# Reading a Nanobody Interface on CbpM, One Edit at a Time

Target, chaperone modulatory protein CbpM from *Acidocella* (possibly one domain of it): MMDFESLHISGLDEAELGGWIEAAWVRARGAQGAWQFEAVDVARIRLIQTLRHDLEIGEAAMPVVLSLLDQLYELRRNAAKLNAALASLPPEAREAILDKLNK
Starting nanobody: QVQLVESGGGLVQPGGSLRLSCAASGITIRYHAVGWYRQAPGKQRELVARSFADGRTKYADSVKGRFTISRDNDKSTVYLQMNSLKPEDTAVYYCNIIVLSPDPPELTHSWGQGTQVTVSS

Here is the predicted structure of the unmutated complex.
């Protein structure tokens, strides 16, 4: 678990992070002034910081952007699982499937 | 694999000009934020200029009015025109693109090797 002071994220203040938690853009344990984060939540904070501050995505657009990224990640994860399953097949079965996908 | 290659650095006298170029391969820059950062010895890397996909630009206060970022999306090339150079502009200049990693989804900065700019008499 990491607290806010341990994050060392440039340009991020605690009030802004509190707003993200309130908006459910990122989850946290605890309460304002004493938030605790898991590693996956810290990665989410860094993503939001990059969107908001480096890419300057507007606050009103953030729910849509985060929803689209979440859907994209889910699709990429499912595709990776499918690709791993294909790699475990005999070559003939794998080629047959790949041929159908290229139609 | 995204690769960024900077060129155009060198030694120049105060008041002089340089034009930096950055060739990107493995990605089209058309839909990406691209930019220039710099790092002087003993200092942290800092944003100099960014060109957003929608045509907006952003500059560090210290370079406004002197530097101009531009891009050629068809050539996947980013430029930085640096005019009225000062000794304080001496640094290694890095080309930058912000990309989404394929797994897990992360927005990461991809960097070139850098090109040295030295401003001295």
């Amino acid at each position: 678990m990491m607290d806010f002071e341990s994050l060392h994220i440039s340009g991020l203040d605690e009030a802004e992070l509190g707003g993200w938690i309130e908006a459910a853009w990122v989850r946290a344990r605890g309460a304002q002034g004493a938030w605790q984060f898991e590693a996956v939540d810290v990665a989410r904070i860094r993503l939001i910081q990059t969107l908001r501050h480096d890419l300057e995505i507007g606050e009103a657009a953030m729910p849509v952007v985060l929803s689209l990224l979440d859907q994209l990640y889910e699709l990429r994860r499912n595709a990776a699982k499918l690709n791993a399953a294909l790699a475990s097949l005999p070559p003939e079965a794998r080629e047959a499937i790949l041929d159908k996908l290229n139609k | 694999q995204v690769q960024l290659v900077e060129s155009g650095g060198g030694l120049v006298q105060p008041g002089g000009s340089l034009r930096l170029s950055c060739a990107a391969s493995g990605i089209t820059i058309r839909y990406h934020a691209v930019g220039w950062y710099r790092q002087a010895p003993g200092k942290q890397r800092e944003l100099v200029a960014r060109s957003f996909a929608d045509g907006r630009t952003k500059y560090a206060d210290s370079v406004k009015g002197r530097f101009t970022i531009s891009r050629d999306n068809d050539k996947s090339t980013v430029y930085l025109q640096m005019n009225s150079l000062k000794p304080e502009d001496t640094a290694v200049y890095y080309c930058n693109i912000i990309v989404l990693s394929p797994d897990p989804p992360e927005l990461t900065h991809s960097w070139g090797q850098g090109t040295q700019v030295t401003v001295s008499s």

CbpM is known as a regulator of the DnaJ-like co-chaperone CbpA. Residues are numbered sequentially along each chain shown, not by an antibody scheme.

The site is mostly helical. Leu47, Thr50, Leu51 and Leu55 form a greasy patch, with Leu69, Tyr73 and Arg76 nearby. Asp54 and Glu56 add negative charge, and Arg76 adds positive charge.

The starting nanobody reaches this surface with two loops. In CDR2, the Arg50 side chain hydrogen-bonds to the backbone of target Asp54, Phe52 rests against Leu55 and Glu56, and Arg56 and Lys58 form salt bridges with Glu56. In CDR3, Leu107 fills the greasy patch, Ile98 touches Leu55, Leu100 meets Leu69, Pro104 and Pro105 lie against Tyr73, and His109 hydrogen-bonds to Asp54.

All structures and binding outcomes here are computed from predicted interfaces; nothing has been measured, and whether any design really binds is unknown. Each mutant is compared with the parent sequence, meaning the best design so far.

## 1. Leu100→Glu + Pro102→Glu

Binding affinity following Leu100→Glu + Pro102→Glu is predicted to be about unchanged, so the parent sequence stays as it is. Both residues sit in CDR3. Leu100 gives up its contact with target Leu69, and Glu100 forms a salt bridge with Arg76 instead. Residue 102 stays at the edge of Arg76. Elsewhere, His109 gains contact with Asp54 while Leu107 loses Leu55. The new charge pairing probably offsets the lost greasy contact.

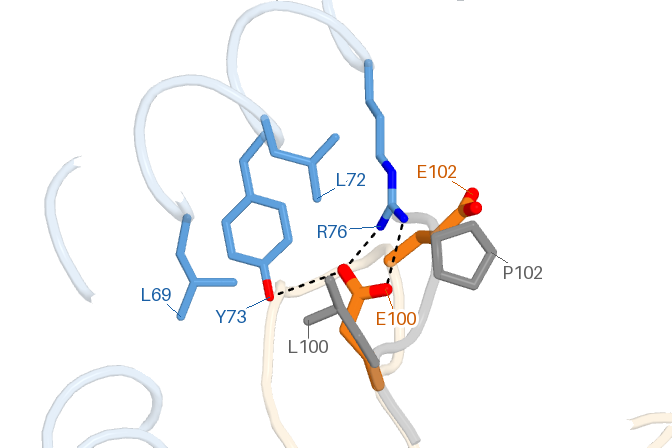
Leu100→Glu and Pro102→Glu near target Leu69, Leu72, Tyr73 and Arg76, with old side chains gray, new ones orange and target residues blue. In every panel, a dashed line is a polar contact in that particular model; some don't hold up in repeat predictions, and the text doesn't count them.

## 2. His32→Asn + Thr108→Ile

His32→Asn + Thr108→Ile, placed in the parent sequence, leaves predicted binding roughly where it was, and neither edit is kept. Position 32 is in CDR1 and position 108 in CDR3, and neither has a steady target contact before or after. Leu107 loses its touch on Leu55, but the rest of the interface holds. Edits this far from the target likely have little to act on.

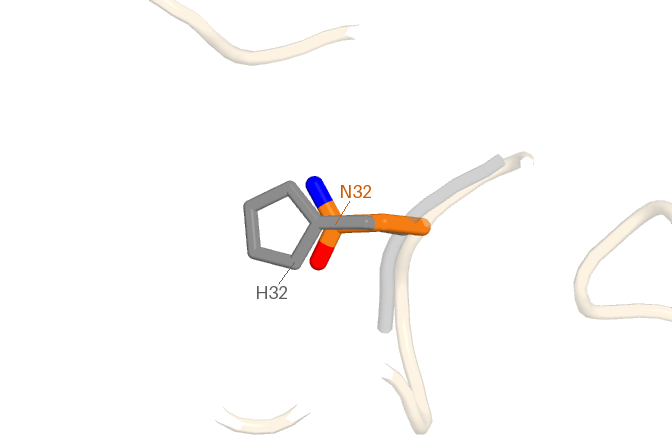
His32→Asn in CDR1, with no target residue close enough to be drawn.

## 3. Phe52→Leu + Lys58→Glu + Ile98→Phe + Pro102→Ala

Against the target, the Phe52→Leu + Lys58→Glu + Ile98→Phe + Pro102→Ala mutant is predicted to perform worse than the parent sequence, which carries on unchanged. In the parent, Phe52 covers Leu55 and Glu56, Lys58 pairs with Glu56, and Ile98 touches Leu55. The mutant's modelled placement is too uncertain to read new contacts from. One plausible factor is Lys58→Glu, which sets a negative charge where a positive one had faced Glu56, though the four edits cannot be separated.

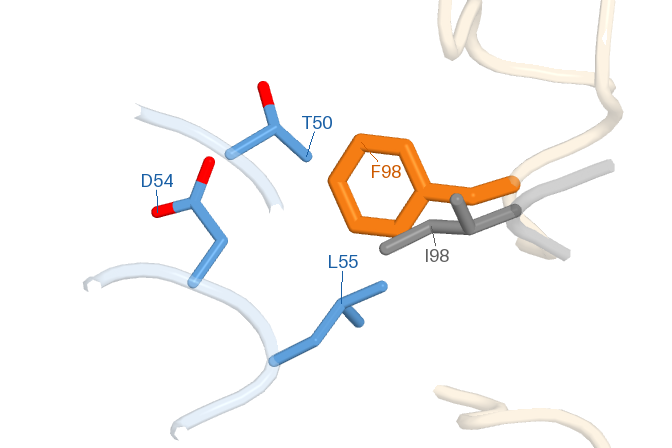
Ile98→Phe near target Thr50, Asp54 and Leu55.

## 4. Pro105→Val + Leu107→Phe

In terms of predicted binding, Pro105→Val + Leu107→Phe is neither a clear gain nor a loss relative to the parent sequence, which is retained. Val105 still rests on Tyr73, as Pro105 does. Phe107 still reaches Leu47, Thr50, Leu51 and Leu55, just like Leu107. Each edit swaps one nonpolar side chain for another, which fits the small effect.

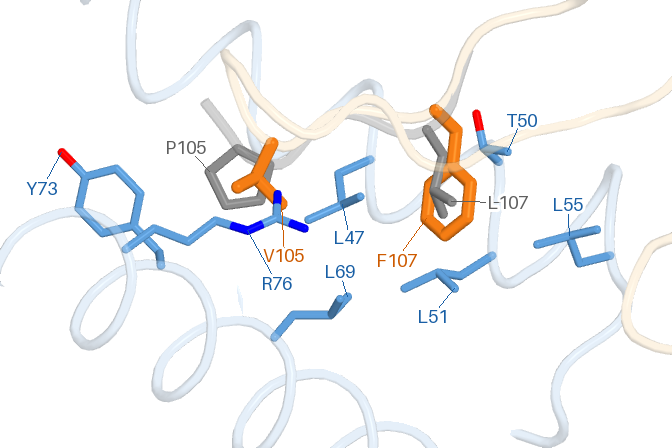
Pro105→Val and Leu107→Phe among target Leu47, Thr50, Leu51, Leu55, Leu69, Tyr73 and Arg76.

## 5. Asp103→Glu + Pro104→Val

Binding affinity following Asp103→Glu + Pro104→Val is predicted to be much higher, and both edits enter the parent sequence. Residue 103 stays at the margin of Tyr73. Pro104 touches Tyr73 through its side chain, whereas Val104 makes a hydrogen bond to it through its own backbone. Ser101 gains a backbone hydrogen bond to Tyr73 too, while Leu107 loses Leu55. The added hydrogen bonds may explain the gain, but the two edits are not tested apart.

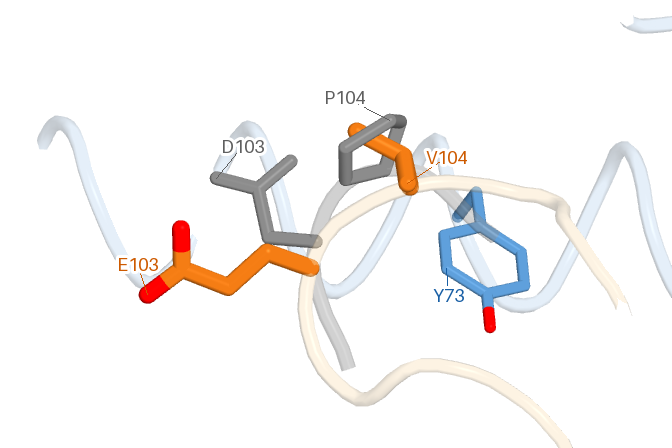
Asp103→Glu and Pro104→Val beside target Tyr73.

## 6. Ser101→Ala + Pro102→Gln + Glu103→Asp + Val104→Pro

Ser101→Ala + Pro102→Gln + Glu103→Asp + Val104→Pro, placed in the parent sequence, shifts predicted binding strongly the wrong way, and the parent stays. Residues 101 and 102 keep their backbone hydrogen bonds, 101 to Tyr73 and Arg76, and 102 to Arg76. Asp103 remains marginal. The visible loss is at 104, where proline no longer makes the backbone bond to Tyr73 and only grazes it. Proline has less backbone hydrogen-bonding capacity than valine, a likely contributor.

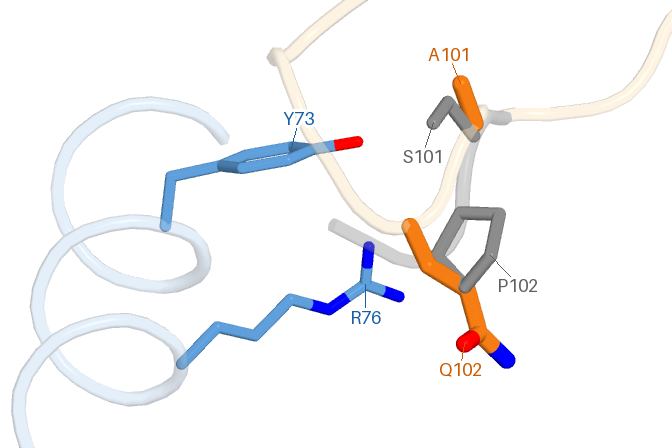
Ser101→Ala and Pro102→Gln near target Tyr73 and Arg76.

## 7. Thr28→Asp + Ile98→Pro + Pro102→Glu + Leu107→Tyr

Against the target, the Thr28→Asp + Ile98→Pro + Pro102→Glu + Leu107→Tyr mutant is predicted to perform better than the parent sequence, and all four edits are carried forward. Asp28, in CDR1, has no steady contact, like Thr28 before it. Pro98 only grazes Leu55, where Ile98 sat firmly. Glu102 keeps the backbone bond to Arg76. Tyr107 covers Leu47, Thr50 and Leu51, as Leu107 does, and adds Leu55. Glu106 gains Ala43, while Leu100 loses Leu69 and His109 loses its bond to Asp54. The larger aromatic side chain at 107 may help, but no single edit is isolated.

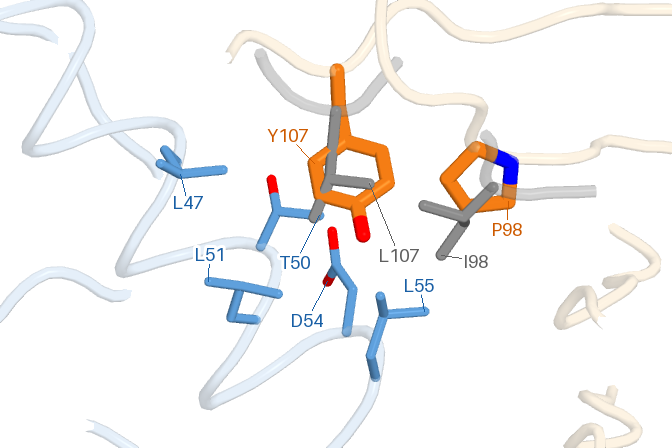
Ile98→Pro and Leu107→Tyr around target Leu47, Thr50, Leu51, Asp54 and Leu55.

## 8. Phe52→Gly + Ser101→Tyr + Glu102→Tyr + Pro105→Asn

In terms of predicted binding, Phe52→Gly + Ser101→Tyr + Glu102→Tyr + Pro105→Asn is a large step backward from the parent sequence, which is kept. There, Phe52 covers Leu55 and Glu56, Ser101 and Glu102 make backbone bonds to Tyr73 and Arg76 respectively, and Pro105 rests on Tyr73. The model does not settle on a dependable placement for the mutant, so its contacts cannot be compared. Glycine has no side chain to replace phenylalanine's greasy surface, which may be part of the problem.

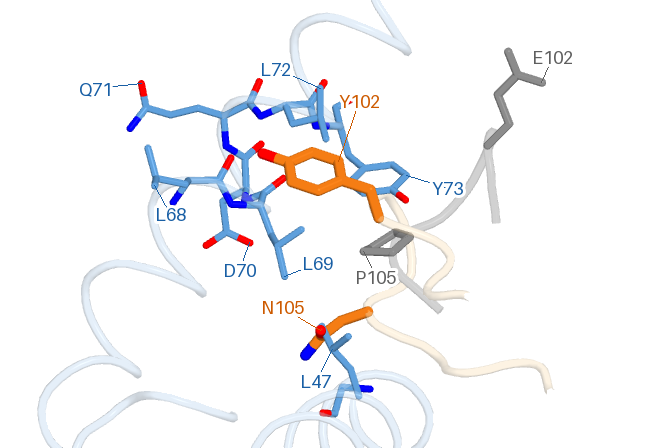
Glu102→Tyr and Pro105→Asn, laid onto the parent pose, near target Arg44, Leu47, Leu68, Leu69, Asp70, Gln71, Leu72 and Tyr73.

## 9. Arg50→Ile + Glu103→Asp + Glu106→Ala + Tyr107→Trp

Binding affinity following Arg50→Ile + Glu103→Asp + Glu106→Ala + Tyr107→Trp is predicted to be far lower, and the parent sequence stands. The whole modelled pose shifts. Ile50 still touches Asp54 but cannot replace arginine's side-chain hydrogen bond to its backbone. Asp103 and Ala106 have no steady contact, and Trp107 leaves the greasy patch for Tyr73. The binder's Tyr37, Leu47 and Lys58 pick up contacts around target His53 and Asp54, while Phe52 loses Glu56, and Ser101 and Pro105 lose Tyr73. Tryptophan's bulk may suit the patch poorly, though four edits share the result.

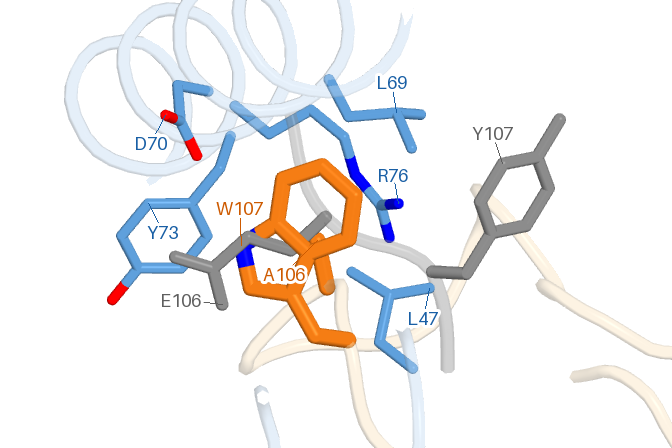
Glu106→Ala and Tyr107→Trp, with the old binder laid onto the new pose, near target Leu47, Leu69, Asp70, Tyr73 and Arg76.

## 10. Pro98→Val + Tyr107→Phe

Pro98→Val + Tyr107→Phe, placed in the parent sequence, leaves predicted binding about where it was, and neither edit is adopted. Val98 has a marginal contact with Thr50 in place of Pro98's with Leu55. Phe107 keeps all four of tyrosine's partners: Leu47, Thr50, Leu51 and Leu55. The aromatic ring therefore seems to matter more here than tyrosine's hydroxyl.

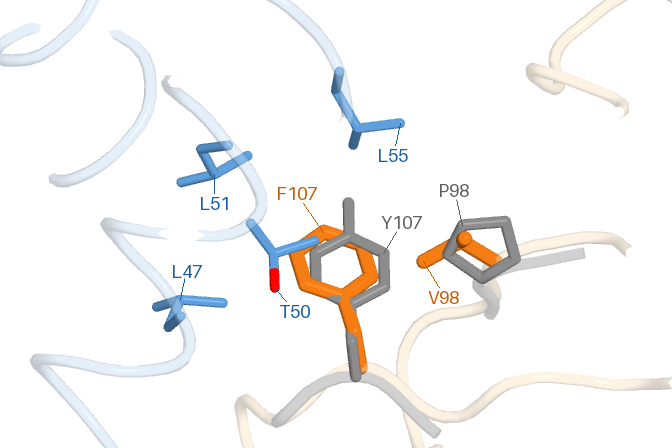
Pro98→Val and Tyr107→Phe near target Leu47, Thr50, Leu51 and Leu55.

## 11. Ser101→Pro + Glu102→Pro + Val104→Ile + Tyr107→Leu

Against the target, the Ser101→Pro + Glu102→Pro + Val104→Ile + Tyr107→Leu mutant is predicted to perform far worse than the parent sequence, which remains in place. Yet the backbone bonds from 101 and 104 to Tyr73, and from 102 to Arg76, all persist. Leu107 keeps Leu47, Thr50 and Leu51 but loses Leu55. That is a small change for so large a drop, so the contacts do not fully explain it.

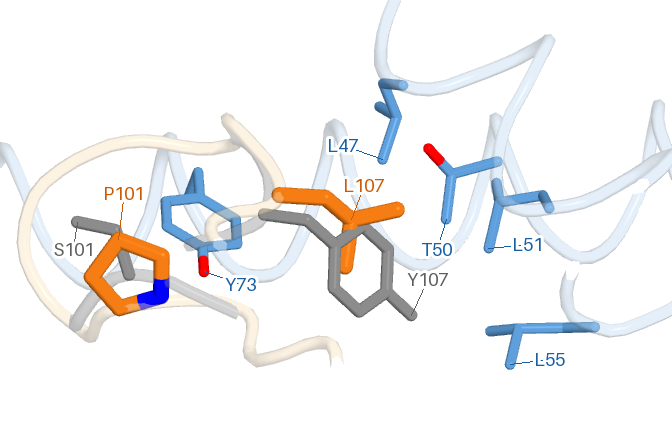
Ser101→Pro and Tyr107→Leu near target Leu47, Thr50, Leu51, Leu55 and Tyr73.

## 12. Ala53→Val + Ser101→Ala + Val104→Pro + Tyr107→Leu

In terms of predicted binding, Ala53→Val + Ser101→Ala + Val104→Pro + Tyr107→Leu is a large step backward from the parent sequence, which is unchanged. Position 53, in CDR2, lacks a steady contact either way, and Ala101 keeps its backbone bond to Tyr73. Pro104 trades its backbone bond to Tyr73 for contact with Ala43, Leu107 holds only Thr50 and Leu55, and Glu106 loses Ala43. New contacts appear from Leu100 to Leu69, Glu103 to Arg77 and His109 to Asp54. They evidently do not compensate in the prediction, perhaps because the smaller leucine covers less of the patch.

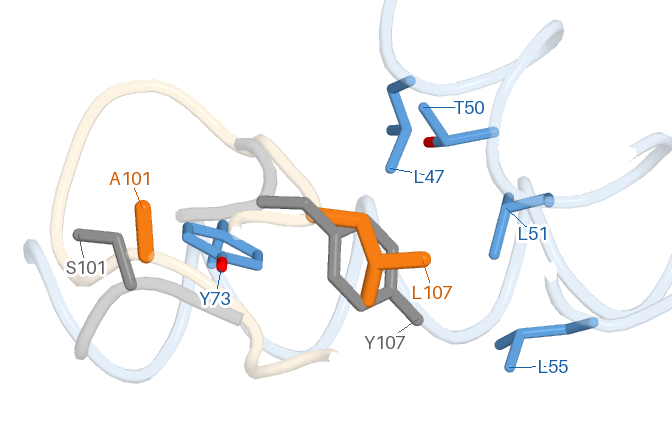
Ser101→Ala and Tyr107→Leu near target Leu47, Thr50, Leu51, Leu55 and Tyr73.

## 13. Arg50→Asn + Glu103→Ser + Val104→Pro + Pro105→Val

Binding affinity following Arg50→Asn + Glu103→Ser + Val104→Pro + Pro105→Val is predicted to be far lower, and the parent sequence holds. It has Arg50 bonded to the Asp54 backbone, Val104 bonded to Tyr73 through its own backbone, and Pro105 against Tyr73. The mutant's position on the target is not modelled reliably, so the fate of these contacts is unknown. Asparagine is shorter than arginine and uncharged, which may weaken the hold on Asp54.

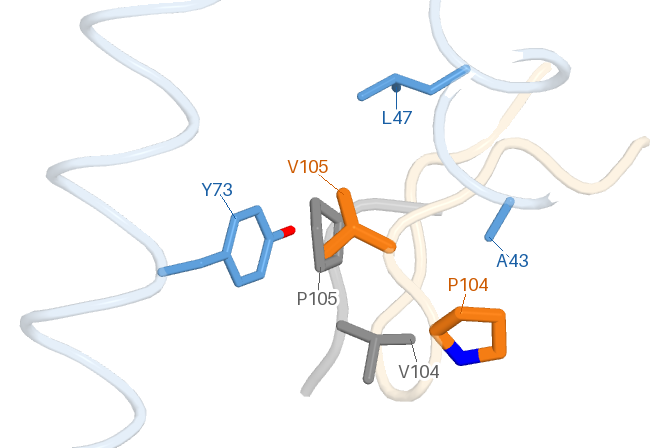
Val104→Pro and Pro105→Val near target Ala43, Leu47 and Tyr73.

## 14. Arg50→Tyr + Leu100→Met + Glu102→Val + Glu103→Asp

Arg50→Tyr + Leu100→Met + Glu102→Val + Glu103→Asp, placed in the parent sequence, shifts predicted binding unfavorably, and the parent is retained. Tyr50 contacts Leu55 but gives up arginine's hydrogen bond to the Asp54 backbone. Met100 settles more firmly against Leu69 and Tyr73, Val102 keeps the backbone bond to Arg76, and Asp103 stays peripheral. Losing arginine's charge beside acidic Asp54 is one likely cost.

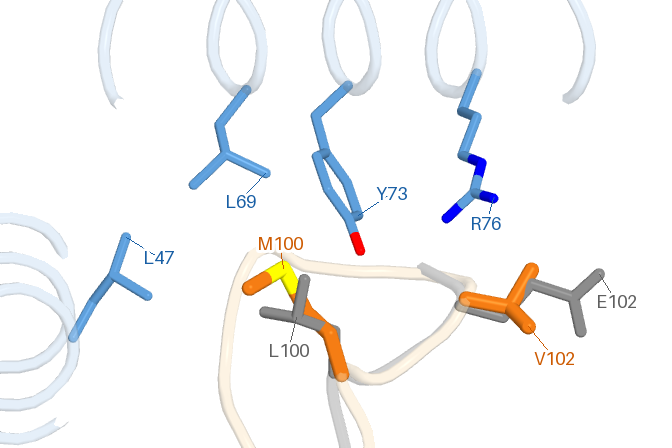
Leu100→Met and Glu102→Val near target Leu47, Leu69, Tyr73 and Arg76.

## 15. Pro98→Ile + Ser101→Ala + Glu102→Pro + Glu103→Asp

Against the target, the Pro98→Ile + Ser101→Ala + Glu102→Pro + Glu103→Asp mutant is predicted to perform worse than the parent sequence, which stays. The contacts suggest no such thing: Ile98 sits firmly on Leu55, Ala101 has backbone bonds to both Tyr73 and Arg76, Pro102 keeps its own to Arg76, and Leu100 regains Leu69. Asp103 is still marginal. One possibility is the loss of Glu102's negative charge near Arg76, which a list of contacts would not show.

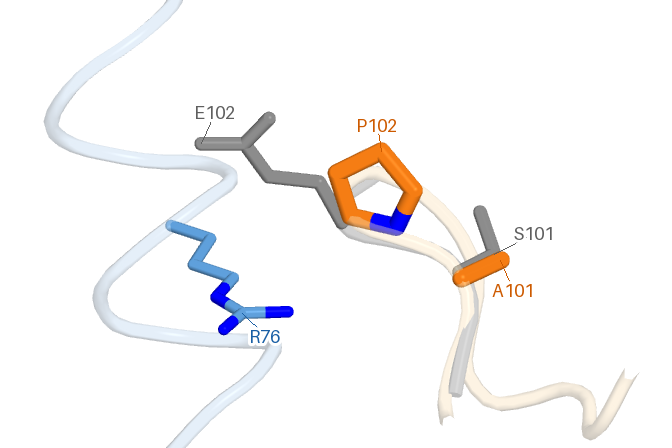
Ser101→Ala and Glu102→Pro beside target Arg76.

## 16. Pro98→Lys + Ser101→Thr + Glu103→Ala + Pro105→Gly

In terms of predicted binding, Pro98→Lys + Ser101→Thr + Glu103→Ala + Pro105→Gly is a large step backward from the parent sequence, which again carries on. There, Pro98 grazes Leu55, Ser101 bonds to Tyr73 through its backbone, Glu103 sits near Tyr73, and Pro105 rests on it. No trustworthy arrangement emerges for the mutant, so what replaces these contacts is unclear. Glycine at 105 removes a nonpolar surface that faced Tyr73, a plausible part of the loss.

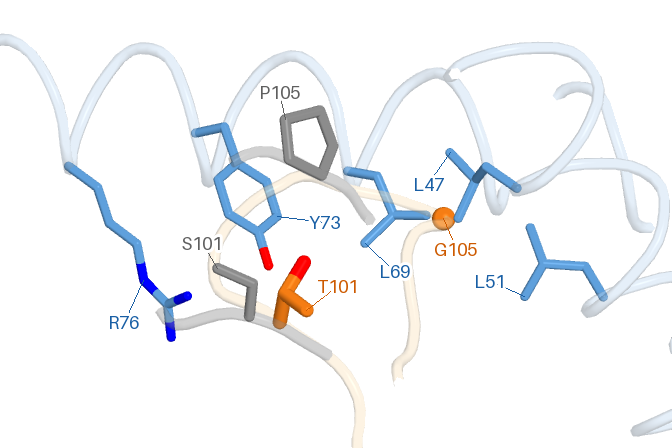
Ser101→Thr and Pro105→Gly, laid onto the parent pose, near target Leu47, Leu51, Leu69, Tyr73 and Arg76.

## The best design

The best design overall is the mutant from trial 7, which also carries the edits from trial 5. It differs from the start by Thr28→Asp, Ile98→Pro, Pro102→Glu, Asp103→Glu, Pro104→Val and Leu107→Tyr, and its predicted binding is far better.

Final nanobody: QVQLVESGGGLVQPGGSLRLSCAASGIDIRYHAVGWYRQAPGKQRELVARSFADGRTKYADSVKGRFTISRDNDKSTVYLQMNSLKPEDTAVYYCNIPVLSEEVPEYTHSWGQGTQVTVSS

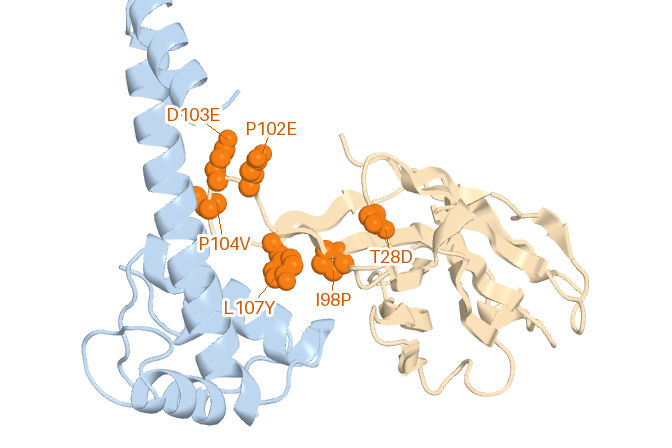
The whole final complex, with the target pale blue, the binder pale orange and the side chains that differ from the start shown as orange spheres.

## What this target wants from a binder

The predictions favor a broad aromatic side chain at 107, over Leu47, Thr50, Leu51 and Leu55. Tyrosine and phenylalanine look interchangeable there, while leucine and tryptophan appear only in far weaker mutants of the improved design, always with other edits.

At 104, they favor valine, whose backbone bonds to Tyr73. Each return to proline accompanies a large predicted loss, though never alone. Isoleucine keeps the bond, but within a mutant that fares far worse. Position 105 seems to want a compact nonpolar residue against Tyr73. Proline serves, valine is tolerated in the starting design, and asparagine and glycine occur only in failing combinations.

In CDR2, the predictions favor keeping Arg50 for Asp54, Phe52 for Leu55, and positive charge at 56 and 58 for Glu56. Every mutant altering 50, 52 or 58 scores worse in company with other edits, and 56 is never tested.

Glutamate at 102, near Arg76, is also worth keeping: every mutant of the final design that removes it loses ground. The same holds for Ser101 and Glu103, though their contacts give little reason why. Position 98 looks more forgiving, since valine is tolerated there.

What to avoid, then, is proline at 104, negative charge facing Glu56, and shrinking the side chain over the greasy patch. Because most edits came in groups, these are leanings to test one at a time, not rules.